User: An asparagine on a target helix lies against a nanobody's CDR2 and hydrogen-bonds to both that loop and the framework. The target is a helix-turn-helix transcriptional regulator from Lachnospiraceae, possibly just one domain of it.

Target: MEIGSETRIATDATDRATNATNLSVSLSDNEQSVLNAIRSNPKITQKQLQEATGITLGTIKRLLPKLQEKEKLERVGNRRSGQWKVND

Starting nanobody: QVQLVESGGGLVQAGGSLRLSCAASGSGGIILTMGWYRQAPGKERELVAAIDLAGRITYADSVKGRFTISRDNAKNTVYLQMNSLKPEDTAVYYCNFEIFFFGSRGSRTDNYWGKGTPVTVSS

Structure prediction before any mutation:
Amino acid sequence: MEIGSETRIATDATDRATNATNLSVSLSDNEQSVLNAIRSNPKITQKQLQEATGITLGTIKRLLPKLQEKEKLERVGNRRSGQWKVND
Amino acid sequence: QVQLVESGGGLVQAGGSLRLSCAASGSGGIILTMGWYRQAPGKERELVAAIDLAGRITYADSVKGRFTISRDNAKNTVYLQMNSLKPEDTAVYYCNFEIFFFGSRGSRTDNYWGKGTPVTVSS
Repeated sequence: MEIGSETRIATDATDRATNATNLSVSLSDNEQSVLNAIRSNPKITQKQLQEATGITLGTIKRLLPKLQEKEKLERVGNRRSGQWKVND
Repeated sequence: QVQLVESGGGLVQAGGSLRLSCAASGSGGIILTMGWYRQAPGKERELVAAIDLAGRITYADSVKGRFTISRDNAKNTVYLQMNSLKPEDTAVYYCNFEIFFFGSRGSRTDNYWGKGTPVTVSS
């Protein structure tokens, strides 16, 4: 989705435009959103990620292993109380 | 209760610089968008700059190249570096956070506003 749609962003205010400058030396917009949402809530579920970010569940399911492969994200703890850890 | 606290405003000569900060207290939820707005006397409040969860940034045309927005997610803080200030930049500057909350009866998104920090640019 191209964001650069300039529209009335100025009036409504709370919306962003687009940071198209250097989308990803290493991370896409979706990857950044997911990581930042996880930082805010390390026990967030995939469905909650969809609710918070608006990214489809299918995309989230593909992104999470990819972020783990990049060592940006890891699953810690046991099965019942596991949570995410974001690696900076 | 989320409260936003701005700081960094004041009086500055044209051509000068100021750095505004806004931090949220009473954390909770996921901060989707952080933004700066301004309102000059007799005018409507207008967007200056905003930065979303992905780090995507919007600037008003009038401030592009002079102002820089950034966010520090660990501190729930947004900054506005204002360079090459002009008398036309005189206004009260407000921060705004769009915050997403999970809830048992459904999730919601709310907007929070700071009290405002006055900026005066003298010629």

How should I read the substitutions?

Expert: Every structure and binding effect here is predicted by computation, and none is measured. Numbering runs sequentially along each chain, without an antibody scheme. Each step alters the nanobody and is compared with the working design, the best so far.

User: What does S to G at position 107 do?

Expert: This CDR3 serine hydrogen-bonds to target E51. Predicted binding is essentially unchanged, so serine stays. Glycine only grazes E51, while binder F102 gains target A52, perhaps compensating.

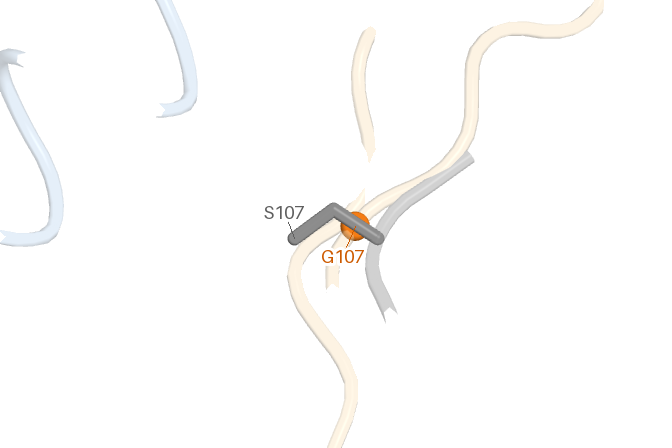
S to G at position 107, with the old side chain gray, the new orange and target residues, wherever drawn, blue. The close-ups each come from a single predicted structure, whose polar contacts are dashed; the text counts only contacts that most of the models share.

User: And L to F at position 53?

Expert: This CDR2 leucine rests against target S33 and N36, the asparagine you describe, and forms a backbone hydrogen bond with N36. The calculation strongly disfavors phenylalanine. No reliable pose emerges, so crowding by the ring is only a guess.

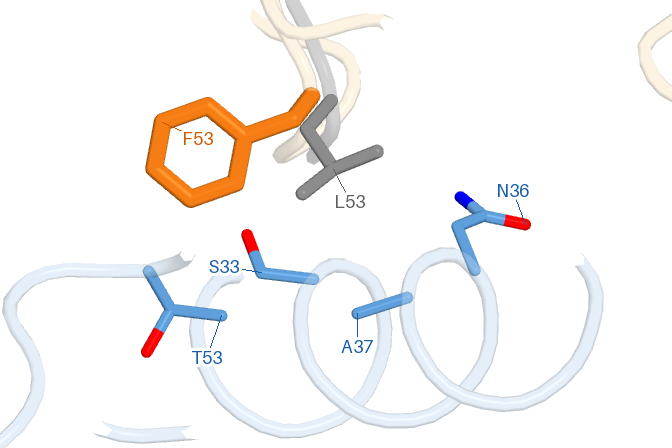
L to F at position 53, overlaid on the earlier pose with target S33, N36, A37 and T53.

User: What about R to Y at position 56?

Expert: R56, in CDR2, lies against target D29 and forms a salt bridge with it. Tyrosine is predicted to diminish binding sharply. The complex cannot be modelled with confidence, though losing the positive charge plausibly contributes.

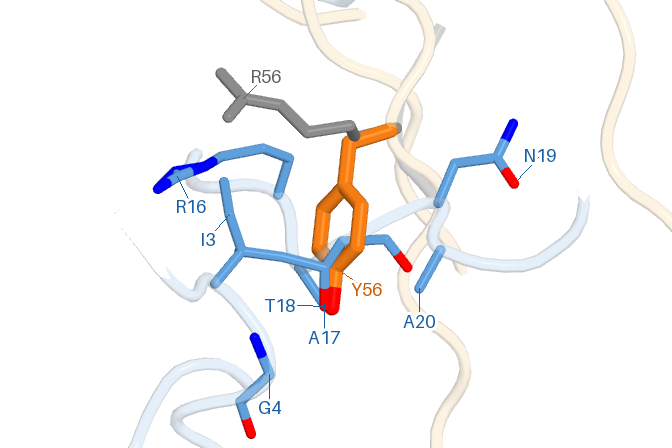
R to Y at position 56, overlaid on the earlier pose with target I3, G4 and R16 through A20.

User: And R to E at position 56?

Expert: The same bridge to target D29 is at stake. Glutamate is disfavored by the calculation. In a shifted pose it touches target R16 but sits near D29, where the like charges probably repel.

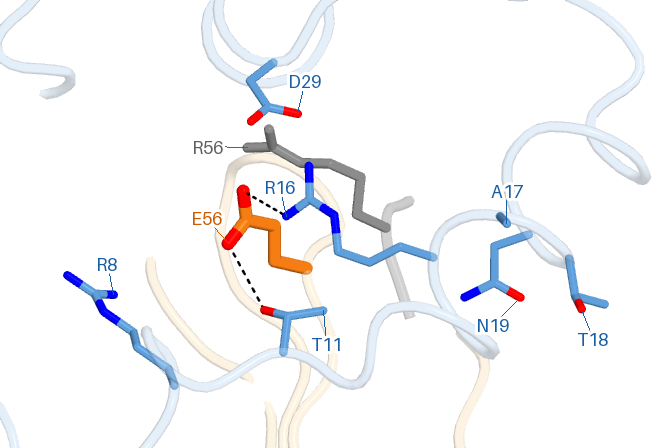
R to E at position 56, with target residues including R16 and D29.

User: What follows from A to V at position 50?

Expert: This CDR2 alanine has no consistent target contact. The calculation is indifferent, so alanine stays. The pose moves, but valine finds no lasting partner either.

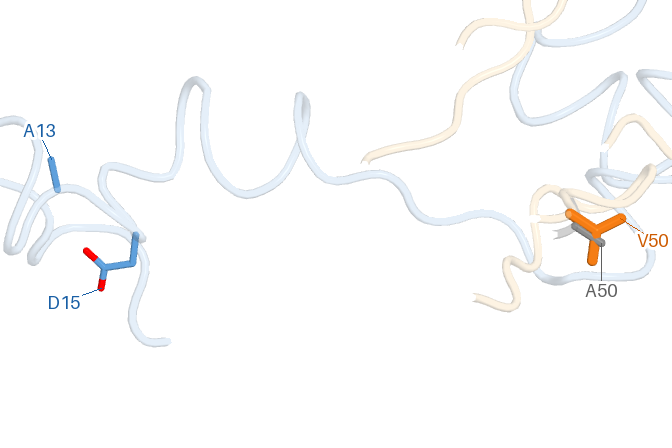
A to V at position 50, with target A13 and D15.

User: How about M to Q at position 34?

Expert: M34, in CDR1, makes no stable contact with the target. Glutamine is predicted to boost binding and enters the working design. It also lacks a steady partner, but the pose shifts and binder F102 gains target E51. The effect may be indirect, and the contacts do not fully explain it.

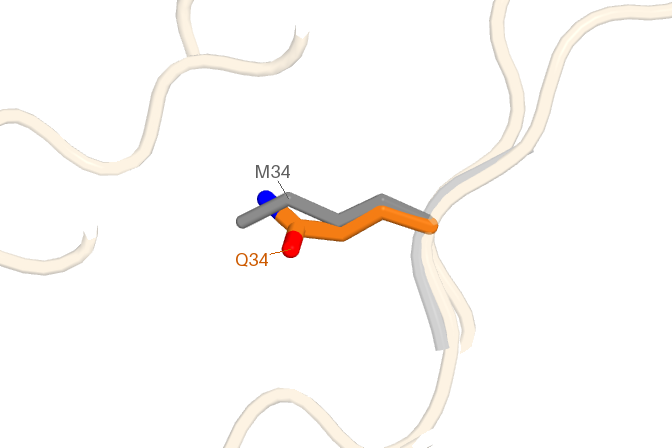
M to Q at position 34, with the old binder overlaid on the new pose.

User: What does L to S at position 53 do?

Expert: Leucine now touches target T53 as well as S33 and N36, keeping its backbone bond. Serine is heavily disfavored by the calculation and yields no trustworthy pose. Since phenylalanine also fares badly, this spot seems to need a nonpolar side chain of leucine's size and shape.

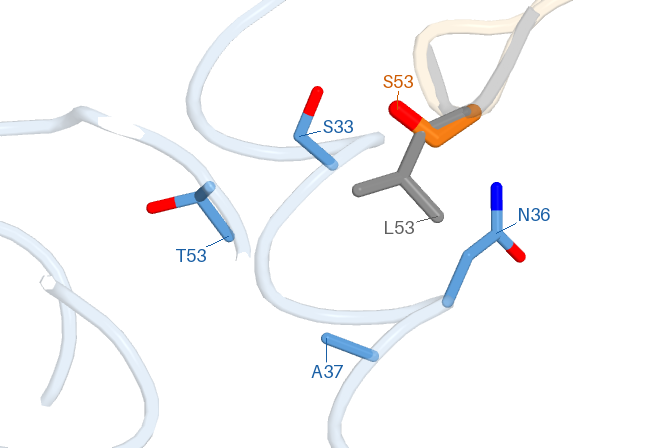
L to S at position 53, overlaid on the earlier pose with target S33, N36, A37 and T53.

User: And F to K at position 102?

Expert: This CDR3 ring lies across target I44, Q48 and E51. Lysine is predicted to diminish binding greatly. The pose shifts and lysine keeps only Q48, suggesting that a flexible, charged chain cannot replace a broad nonpolar face.

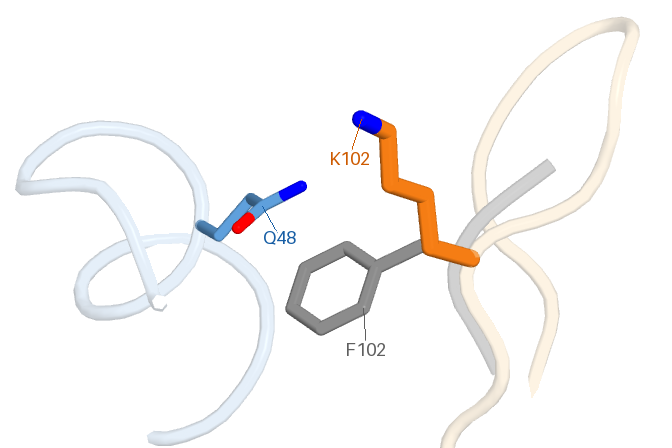
F to K at position 102, with target Q48.

User: What about G to S at position 28?

Expert: This CDR1 glycine has no regular partner on the target. Predicted binding holds level, and glycine remains. Serine also stays unengaged despite a change in pose, which may be why.

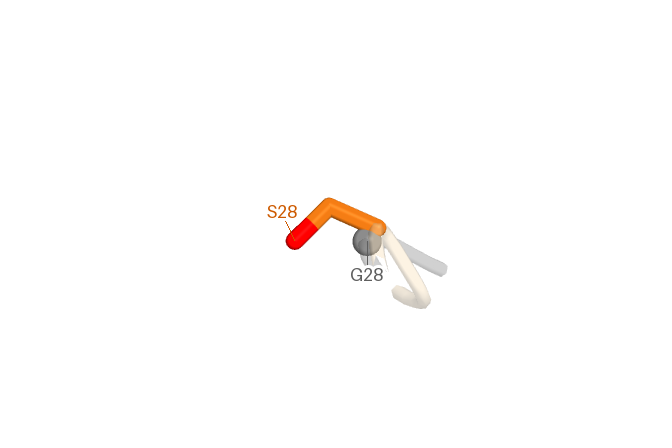
G to S at position 28, with the old binder overlaid on the new pose.

User: How does F to Y at position 100 fare?

Expert: F100, in CDR3, presses against target E51 and A52. The calculation disfavors tyrosine. It keeps those contacts and binder I30 gains A52, but binder S107 loses its hydrogen bond to E51. Accommodating the added hydroxyl may push the loop into a poorer position.

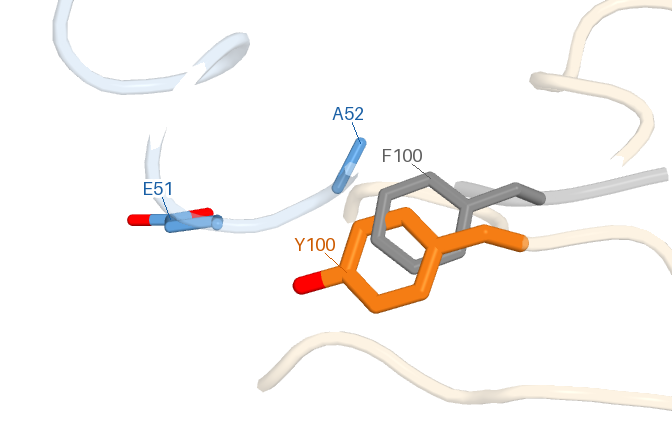
F to Y at position 100, with target E51 and A52.

User: And F to I at position 100?

Expert: Again, the ring being replaced sits on target E51 and A52. Isoleucine is favored by the calculation and joins Q34 in the working design. It holds the same partners as the nanobody resettles. Binder I30 gains target N41 and binder L32 gains A52, while binder N73 loses its hydrogen bond to target N36 and binder F102 leaves target I44. A compact, branched side chain probably lets CDR1 sit closer.

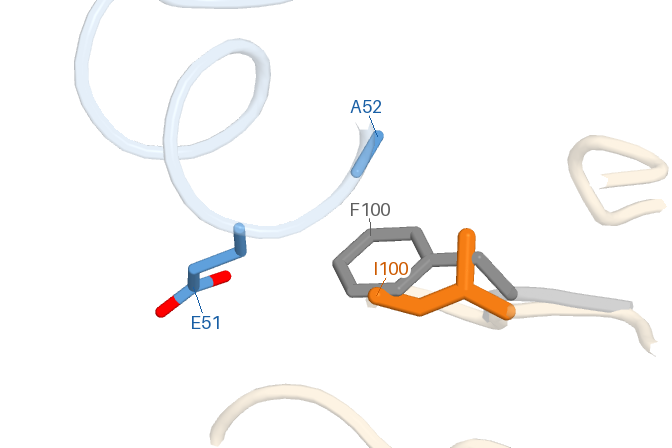
F to I at position 100, with target E51 and A52.

User: What comes of S to T at position 107?

Expert: Serine still hydrogen-bonds to target E51. The calculation shows no real preference, so serine is kept. Threonine preserves the bond and adds contact with E51 in a shifted pose. With glycine also neutral earlier, this position appears tolerant.

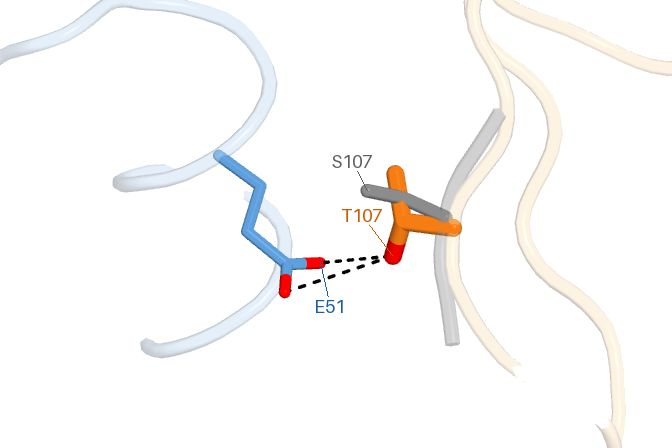
S to T at position 107, with target E51.

User: What about F to G at position 102?

Expert: The ring now covers target Q48 and E51. Removing it is predicted to diminish binding severely. Glycine makes no lasting contact, and in the altered pose binder I30 reaches target I44 and A52, while binder L53 reaches target A37. These gains apparently cannot replace the ring's surface.

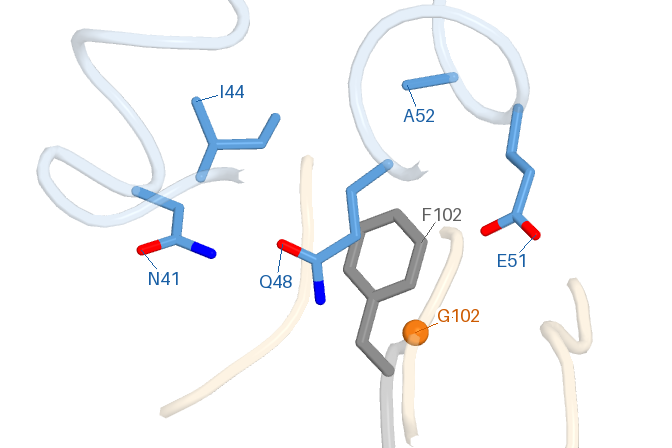
F to G at position 102, with target N41, I44, Q48, E51 and A52.

User: And R to S at position 105?

Expert: This CDR3 arginine has no persistent target contact. Expected binding is about the same, so arginine stays. The pose moves, but serine is equally uninvolved, suggesting that this charge matters little.

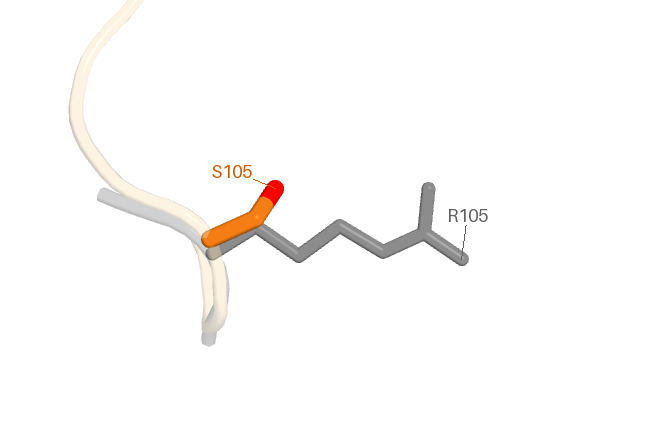
R to S at position 105, with no target residue near enough to draw.

User: What does I to A at position 100 do?

Expert: Isoleucine leans on target E51 and A52. The calculation strongly disfavors alanine. It loses steady contact with the target, although binder F102 picks up A52 as the pose shifts. A methyl group is probably too short to fill the space.

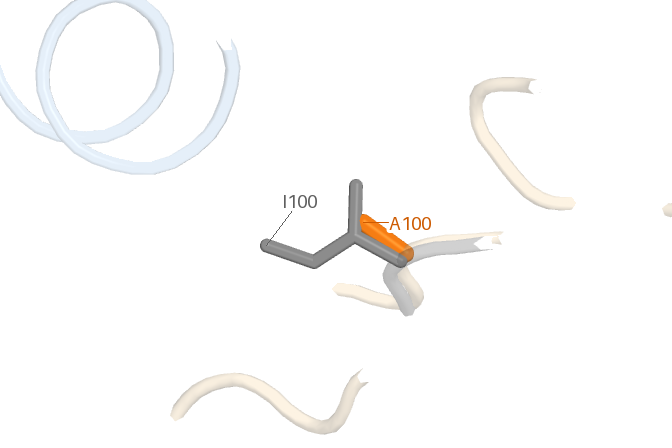
I to A at position 100, with the old binder overlaid on the new pose.

User: How about L to H at position 32?

Expert: This CDR1 leucine sits against target A52. Histidine is predicted to diminish binding by a wide margin. It merely brushes A52, and in the new pose binder I100 loses target E51, though binder N73 regains its bond to target N36. A polar ring likely suits alanine's methyl group poorly.

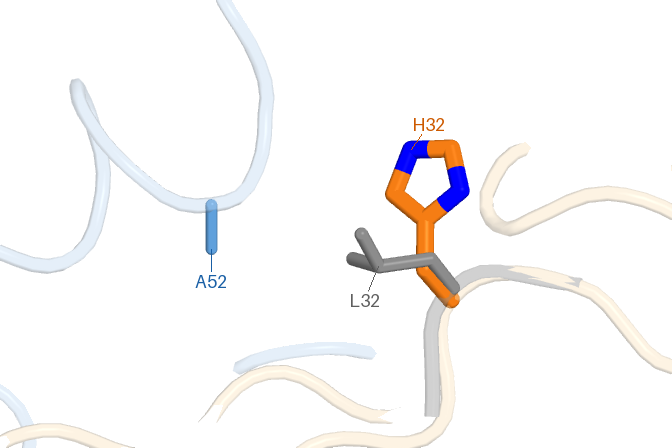
L to H at position 32, with target A52.

User: Which design is best overall?

Expert: It is the one carrying M to Q at position 34 and F to I at position 100. The calculation favors it greatly over the start and models its interface confidently.

Final nanobody: QVQLVESGGGLVQAGGSLRLSCAASGSGGIILTQGWYRQAPGKERELVAAIDLAGRITYADSVKGRFTISRDNAKNTVYLQMNSLKPEDTAVYYCNFEIIFFGSRGSRTDNYWGKGTPVTVSS

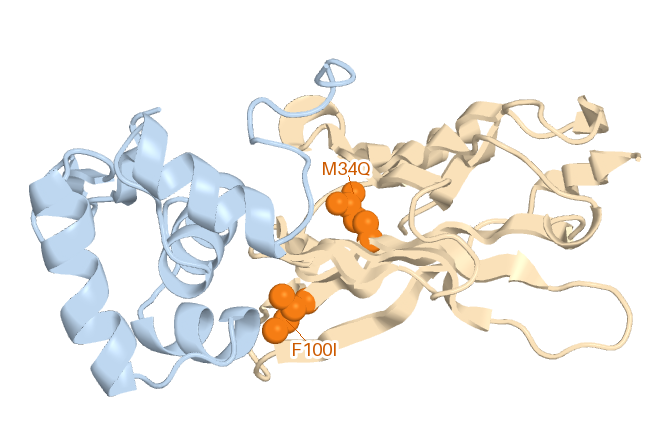
The final complex, with the target pale blue, the binder pale orange and the substituted side chains as orange spheres.

User: What does this target want from a binder?

Expert: The predictions favor well-fitted nonpolar side chains against its helices. They prefer leucine at binder position 53 against target S33, N36 and T53, leucine at 32 against A52, isoleucine at 100 against E51 and A52, and phenylalanine at 102 across Q48 and E51. Binder I30 meets target A37, S40 and N41, and binder A54 touches target D29 and makes a backbone hydrogen bond with S33, but neither position is tested.

Glutamine is favored at binder position 34, apparently indirectly. Arginine is preferred to tyrosine or glutamate at 56, although its early salt bridge is absent from the final interface. Binder positions 28, 50, 105 and 107 tolerate the substitutions tried.

For predicted binding, avoid negative charge near target D29, aromatic bulk or a small polar residue at binder position 53, truncation at 100 or 102, and polar or charged replacements at 32, 100 and 102.